# Shaping a minibinder against a bacterial methyltransferase

The target is a bacterial methyltransferase, or possibly one domain of it. The binding site combines a strand near its N-terminus with neighboring loops and helices, one of which offers a largely hydrophobic face.

Target sequence: MPEISLYQAHARSGLRRLVGDDGPSPYWAFGWAGGTVLARYILDHPQVVRGRRVLDLGTGSGIVAIAAFKAGAASVTAVDIDPLAAIAAGLNTEANGVLFDIQTTDYLDGSPPDCDVMTVGDVFFDAELAVRVEAFLTHCQVAGIEVLVGDPGRKPLPLHNLDEVAGYDVPDFGQPGVVPAKVYRFRSAAS

Starting minibinder, 64 residues: MSEKERKKLIELLEAQYEKYGGVVLVIKNYKETYEVIKEDLGDKYEIKMIEEGDFISFRLKRKR

Computed backbone of the complex, before any changes:
Amino acid sequence: MPEISLYQAHARSGLRRLVGDDGPSPYWAFGWAGGTVLARYILDHPQVVRGRRVLDLGTGSGIVAIAAFKAGAASVTAVDIDPLAAIAAGLNTEANGVLFDIQTTDYLDGSPPDCDVMTVGDVFFDAELAVRVEAFLTHCQVAGIEVLVGDPGRKPLPLHNLDEVAGYDVPDFGQPGVVPAKVYRFRSAAS
Amino acid sequence: MSEKERKKLIELLEAQYEKYGGVVLVIKNYKETYEVIKEDLGDKYEIKMIEEGDFISFRLKRKR
């Protein structure tokens, strides 16, 4: 991603050893394929966000939100419940000369936000979380929000509600080289 | 590096250290970043820059 500079951990950097297997995961420090593929798609197809209000759910490093801003979104809100992710995303906005709202609100318990496009990069990594996210995205899609998902095919990914729109080979934390990852449009069975 | 980026970098490094007992980053402009970290945190931390393959990391250890 030559367009975007990030402060991130590398698999061989020792960060995993510092936190141990029992400690909280600093997922915001890692390069995940779902966020990377979605950011690549947005930069290649800026019309999907240009002039639109974008909310980036589970922003992590902020890579997708930064891509949406650079692609000409009318506004961007980046959301992650981890306060360290919010700090890291804020640092990454400064590194890229961009500025947008960063929140730690847990949107999964609330009503659909007031936005035109919701971006969701690599959030389907846990089965219980995936159920909550899918229910929330269904409410958002029914409310008229266009939902874009980036994911390398994690097991909890709800493929039956996803229409593939693009595919790329991208790096993924913990994997050698690149992995195939895809961008989807979310569509519930009721749509 | 802008003053805003500098302040946010220091905030992240200290928050990470407090939570995990250490700091590891991979960055593009590592020489400038190293000088900023030494200048702003060098009184409080011993700072090592570690090169390994294609990446640079920084390790901080609080001074007594």

None of these binders has been made or assayed; all structures and binding effects are predictions.

At the start, the binder's first helix lies across target Leu84, Ile87, Ala88 and Leu91, and its Glu5 hydrogen-bonds to target Tyr7. Mutations always refer to the binder, and each mutant is built from and compared with the current lead, the best design so far.

## The first helix and neighboring strands

The first mutant is Q16M/V26E. Binder Gln16, in helix 1, only grazes target Leu15, Trp28 and Leu84, while Val26, in strand 1, brushes target Tyr7 and Gln8. The prediction is a gain in affinity, and this mutant becomes the current lead. Met16 packs against target Trp28, and the Glu26 backbone hydrogen-bonds to that of target Gln8. Either a nonpolar side chain beside the indole or better strand pairing could account for the gain.

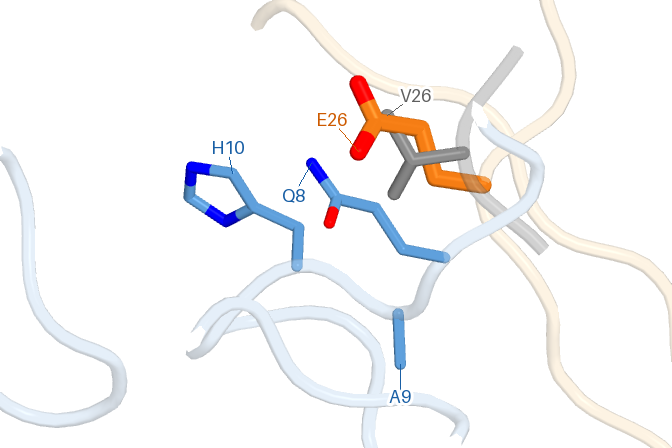
V26E beside target Gln8, Ala9 and His10, with the old side chain gray, the new one orange and target residues blue. Here and below, any dashes link polar atoms that lie close in one sampled model; the text counts only contacts that most of the models share.

E5N/Y20L changes both ends of helix 1. Besides its hydrogen bond, Glu5 contacts target Tyr7, Glu94 and Ala95; Tyr20 rests on target Val19, Pro26 and Leu84. Computed against the current lead, the outcome is negative for binding, and the pair is dropped. No reliable bound arrangement emerges. The smaller side chains may fall short of their partners.

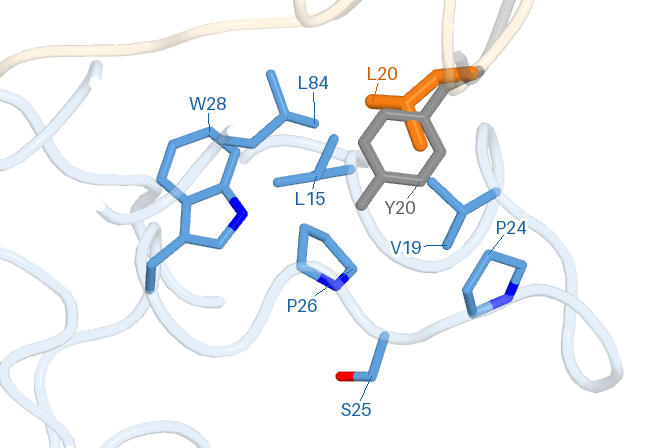
Y20L, laid onto the earlier design's pose, with target Leu15, Val19, Pro24, Pro26, Trp28 and Leu84.

I27L/F55L alters a loop residue touching target Tyr7 and a strand 3 residue touching target His10. This mutant is predicted to bind about as strongly as the current lead, which stays in place. Both leucines keep those partners, and Leu55 also reaches target Arg12. Elsewhere the binder picks up target Leu18 but gives up contacts with target Tyr7, Ser13 and Leu15, so the effects may cancel.

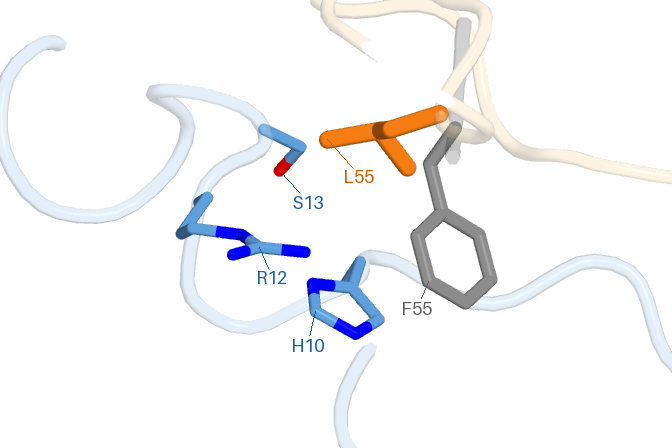
F55L near target His10, Arg12 and Ser13.

K28P replaces a loop lysine that scarcely reaches target Ser5. With this mutation, the binder is expected to bind better, and it is carried forward. Pro28 sits against target Leu6 and Tyr7, although binder Glu5 loses its packing on that tyrosine. Proline offers a compact nonpolar surface and restricts the backbone, both plausible advantages beside these hydrophobic residues.

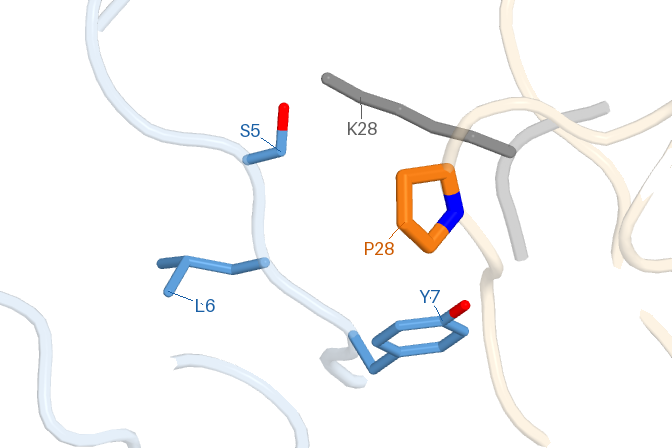
K28P beside target Ser5, Leu6 and Tyr7.

## The helical face and the sheet beside it

L12F/A15V enlarges two residues midway along helix 1. Leu12 lies against target Trp28, Ile87 and Ala88, while Ala15 lightly touches target Leu84 and Ile87. When the pair is applied, modelled binding weakens sharply, and it is rejected. Yet Phe12 keeps the old partners and adds target Leu91, and Val15 packs against target Leu84 and Ile87. The contacts do not explain the loss, though crowding of an already filled surface is possible.

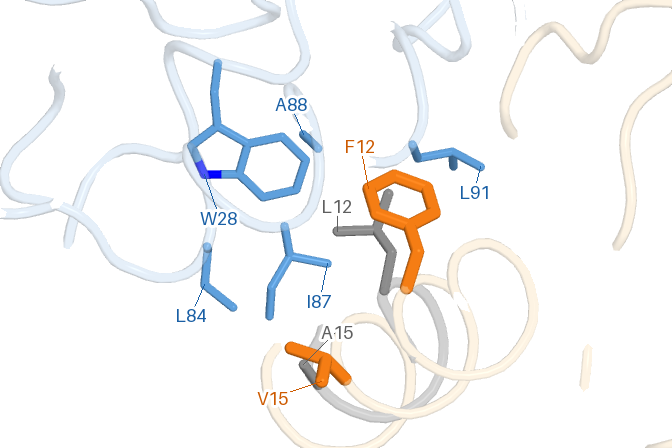
L12F/A15V among target Trp28, Leu84, Ile87, Ala88 and Leu91.

In K4Y/Y20W, the outgoing Lys4 touches target Glu94, and Tyr20 touches target Val19, Pro24, Pro26 and Leu84. Placed in the current lead, these helix mutations shift predicted binding very unfavorably and are discarded. The mutant cannot be positioned with confidence. It may miss the positive charge near the glutamate, or the indole may be too large for the tyrosine's place.

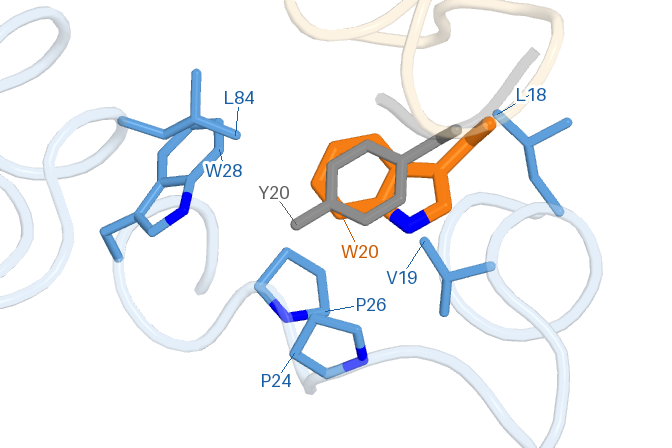
Y20W with target Leu18, Val19, Pro24, Pro26, Trp28 and Leu84.

I56K changes a strand 3 isoleucine that has no consistent contact with the target. The predicted result is a loss in affinity, so the current lead stands. Lys56 finds no steady partner either, leaving the contacts uninformative. An indirect effect on the binder's own sheet, in this sequence context, is one possibility.

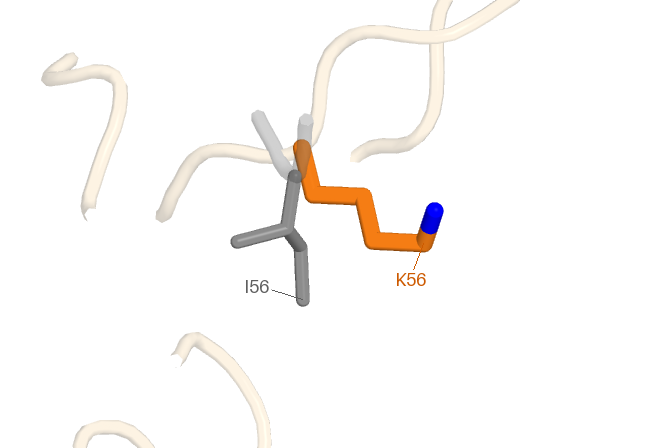
I56K, with no target residue close enough to be drawn.

E5F/L25T involves both helix 1 and strand 1. Glu5 hydrogen-bonds to target Tyr7 and touches target Glu94 and Ala95, while Leu25 covers target Gln8 and Ala9. The computed outcome is strongly negative for binding, and neither mutation is kept. No trustworthy pose is available, but phenylalanine cannot make the glutamate's hydrogen bond, and threonine offers less nonpolar surface than leucine. Either could matter.

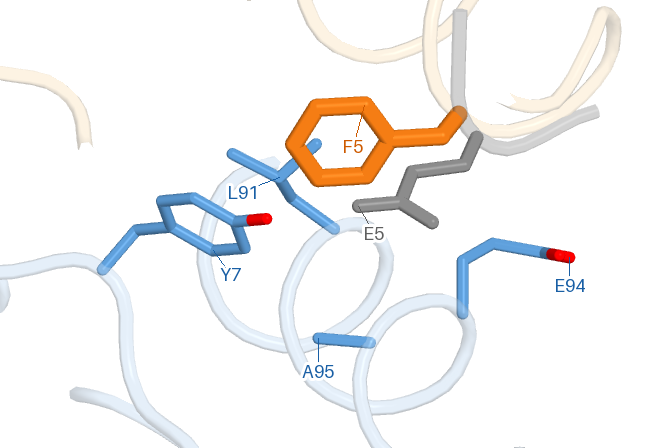
E5F with target Tyr7, Leu91, Glu94 and Ala95.

E11R/K19A alters two charged helix residues, which lean on target Ile87 and Leu84, respectively. This mutant is predicted to bind more weakly than the current lead and is set aside. Arg11 retains its partner, but Ala19 hardly reaches the leucine. The backbone bond from binder Glu26 moves from target Gln8 to His10, and binder Pro28 leaves target Tyr7. These changes may outweigh a new salt bridge from binder Lys8 to target Glu94 and a hydrogen bond from binder Tyr30 to the target Leu6 backbone.

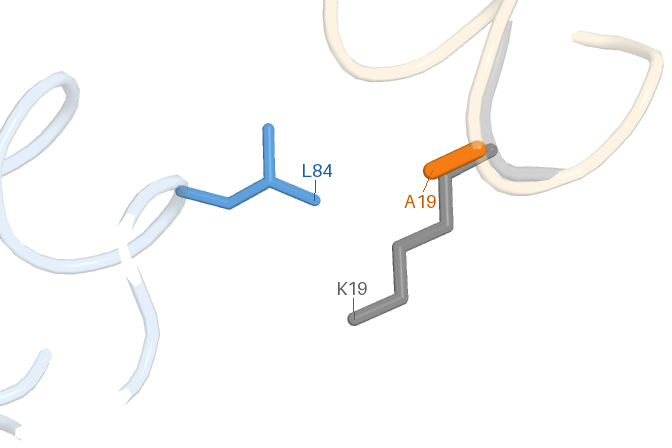
K19A beside target Leu84, with the old binder laid onto the new pose.

L12D/Y20V replaces the leucine facing target Trp28, Ile87 and Ala88 and the tyrosine facing target Val19, Pro24, Pro26 and Leu84. If both mutations are made, the binder is expected to bind far worse, so the current lead is retained. The mutant's placement is uncertain. Burying a carboxylate among hydrophobic residues is usually costly, and valine probably covers less of the target than tyrosine does.

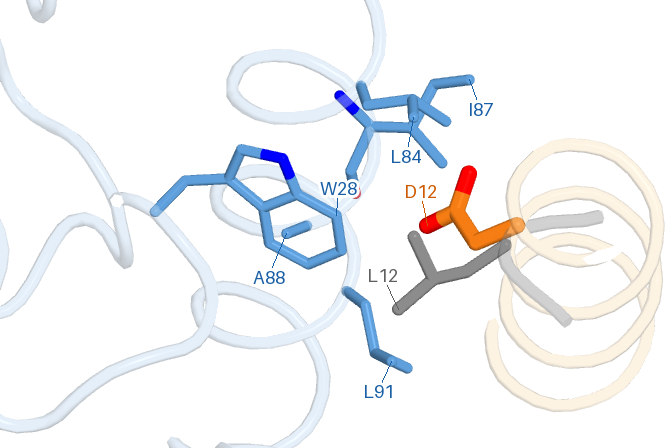
L12D, laid onto the earlier design's pose, with target Trp28, Leu84, Ile87, Ala88 and Leu91.

E5H/L25Q revisits the glutamate bonded to target Tyr7 and the leucine over target Gln8 and Ala9. With these applied, predicted binding weakens greatly, and both are dropped. His5 preserves the hydrogen bond, and binder Tyr30 gains contacts with target Leu6 and Tyr7. However, Gln25 only skims target Ala9, Pro26 and Ala29, and binder Glu26 loses its backbone bond to target Gln8. Loosened strand pairing is a plausible cause, although neither mutation is tested alone.

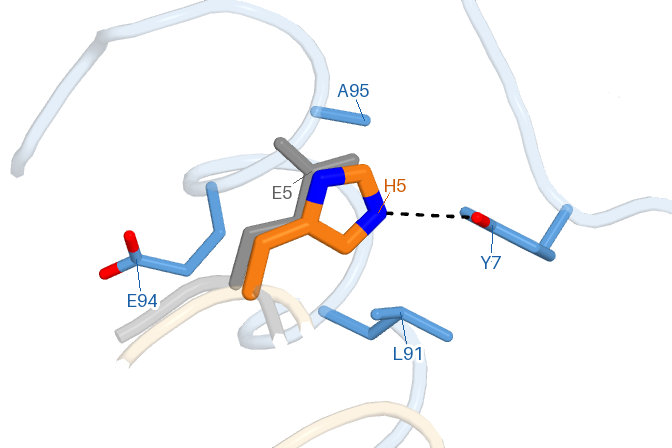
E5H beside target Tyr7, Leu91, Glu94 and Ala95.

E5K/G22K introduces lysines at Glu5, which contacts target Tyr7, Glu94 and Ala95, and at a loop glycine in marginal contact with target Leu18. In the current lead, the pair causes a large unfavorable shift in computed binding and is not adopted. No convincing complex results. Lysine might seem suited to a nearby glutamate, but it could disrupt the bond to the tyrosine, and the loop may need glycine's backbone freedom.

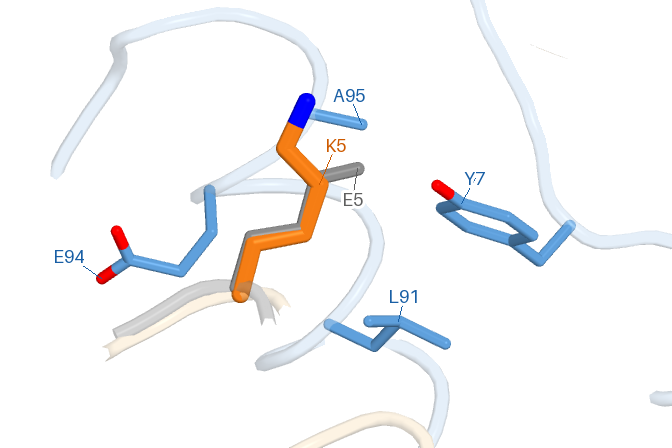
E5K with target Tyr7, Leu91, Glu94 and Ala95.

L9F/E11A changes helix residues Leu9, which touches target Tyr7 and Leu91, and Glu11, which touches target Ile87. The prediction is a large loss in affinity, and the current lead is unchanged. Phe9 keeps both partners, whereas Ala11 has no steady one. Among other rearrangements, binder Ile27 leaves target Tyr7, and the Glu26 backbone again switches from target Gln8 to His10. The larger ring may displace its neighbors, or the lost packing at position 11 may count.

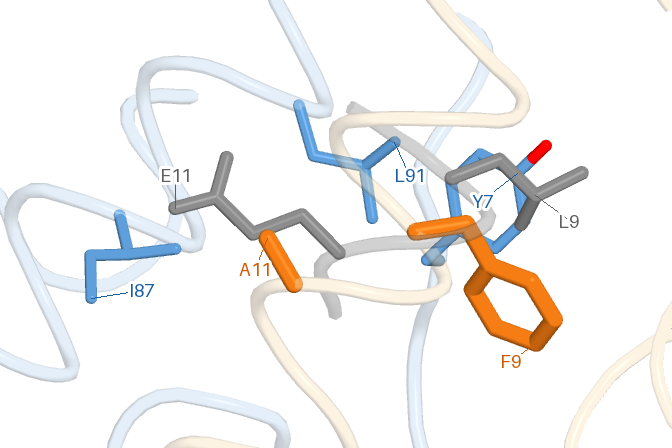
L9F/E11A near target Tyr7, Ile87 and Leu91.

## The loop and the third strand

I27P/R59L replaces the loop isoleucine on target Tyr7 and a strand 3 arginine lying near the similarly charged target Arg17. The computed outcome is strongly positive for binding, and this mutant becomes the current lead. Pro27 keeps the tyrosine contact, and Leu59 packs against target Arg12. The binder also shifts: its Met16 gains target Ala9 and His10, while its Leu12, Tyr20 and Phe55 leave target Trp28, Pro26 and His10, respectively. Relief of charge repulsion and a stiffer loop are both reasonable explanations, but their shares cannot be separated.

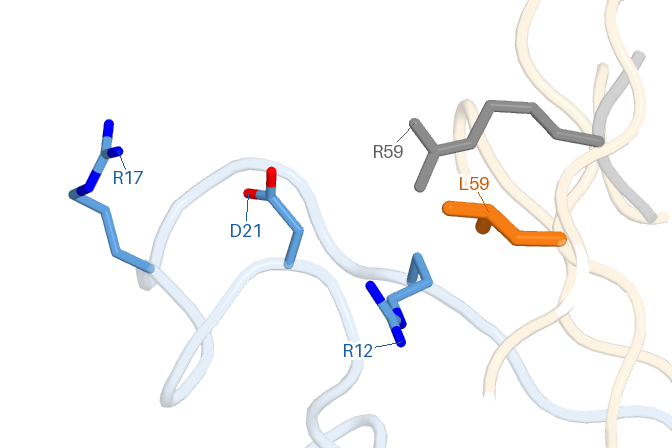
R59L near target Arg12, Arg17 and Asp21.

I56K/S57A changes adjacent strand 3 residues, neither in sustained contact with the target. This mutant is predicted to bind more strongly and takes over as the current lead. The new residues still lack steady partners, but binder Glu26 gains a hydrogen bond to target His10 and binder Glu52 reaches target Leu18, as contacts with target Ala11 and Arg12 are lost. The effect appears indirect. I56K alone is unfavorable in the earlier background, so Ala57, the intervening mutations or both may make the difference.

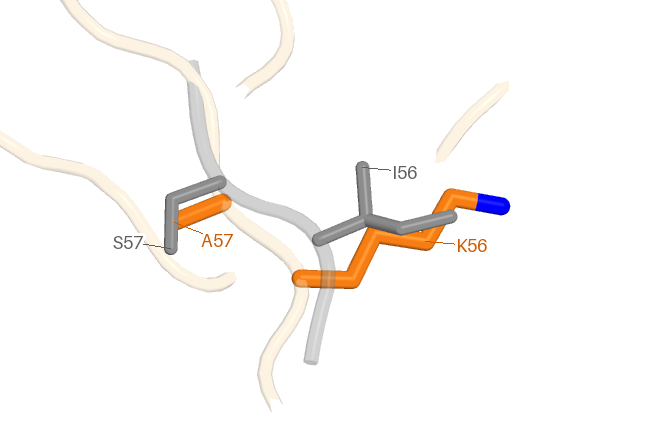
I56K/S57A, with no target residue near enough to be drawn.

## The ends of the first helix

Y20T removes a ring that now rests on target Ala11, Trp28 and Leu84. With this mutation, the binder is expected to bind worse, so tyrosine stays. Thr20 merely brushes target Ala11 and Pro24, and binder Leu12 and Leu25 both lose target Ala9. A new salt bridge from binder Lys19 to target Asp82 apparently fails to compensate. This single mutation suggests that the ring helps seat the helix.

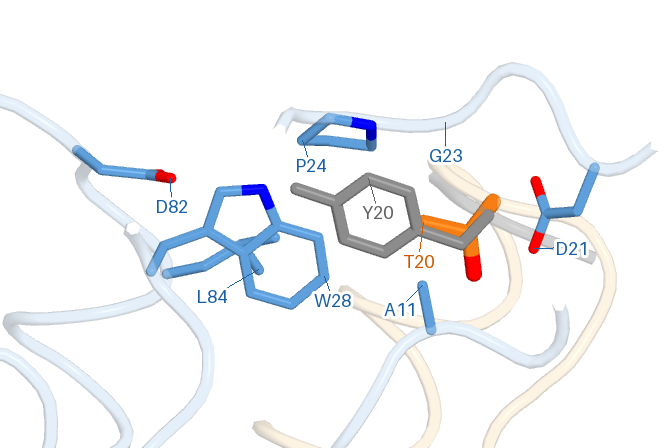
Y20T with target Ala11, Pro24, Trp28, Asp82 and Leu84.

K8Y replaces a helix lysine lying along target Gly90, Leu91 and Glu94. When it is applied, predicted binding remains about the same, and the current lead keeps its lysine. Tyr8 touches the same residues, with a few contacts exchanged elsewhere. Either a long aliphatic stem or a ring seems able to cover this patch.

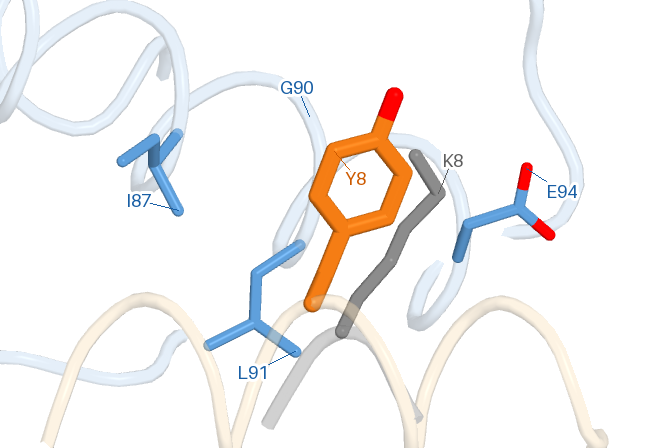
K8Y beside target Ile87, Gly90, Leu91 and Glu94.

## The whole interface

The best design carries Q16M/V26E/I27P/K28P/I56K/S57A/R59L. It is predicted to bind far better than the start, with a confidently modelled interface.

Final sequence: MSEKERKKLIELLEAMYEKYGGVVLEPPNYKETYEVIKEDLGDKYEIKMIEEGDFKAFLLKRKR

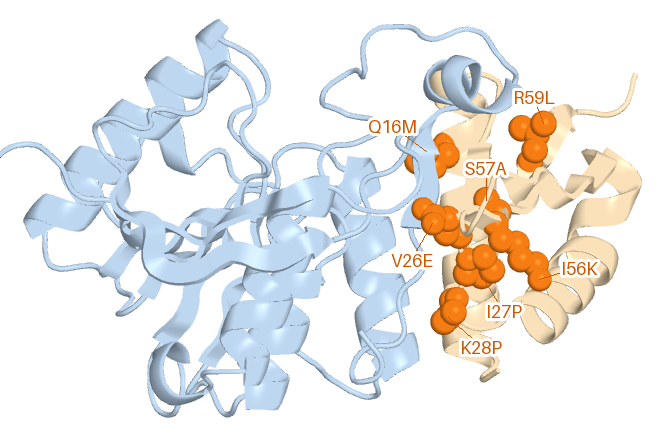
The final complex, with the target pale blue, the binder pale orange and side chains that differ from the start as orange spheres.

The predictions favor a helix and a strand working together. On the binder's helix, Glu5 hydrogen-bonds to target Tyr7, while Leu9, Leu12, Met16 and Tyr20 cover a hydrophobic surface that includes target Ala9, Trp28, Leu84, Ile87 and Leu91. Position 8 accepts lysine or tyrosine. The backbones of binder Gly22, Val24 and Glu26 pair with target Arg12, His10 and Gln8, supported by nonpolar Leu25. The favored designs also place prolines at 27 and 28 against target Tyr7, and an uncharged leucine at 59 by target Arg12.

The predictions disfavor a small residue at binder position 20. With less certainty, because the evidence comes from paired mutations, they also argue against replacing Glu5 or Gly22, aromatic bulk at 9 or 12, negative charge at 12, tryptophan at 20, polar residues at 25, trimming 11 or 19 to alanine, and positive charge near target Arg17.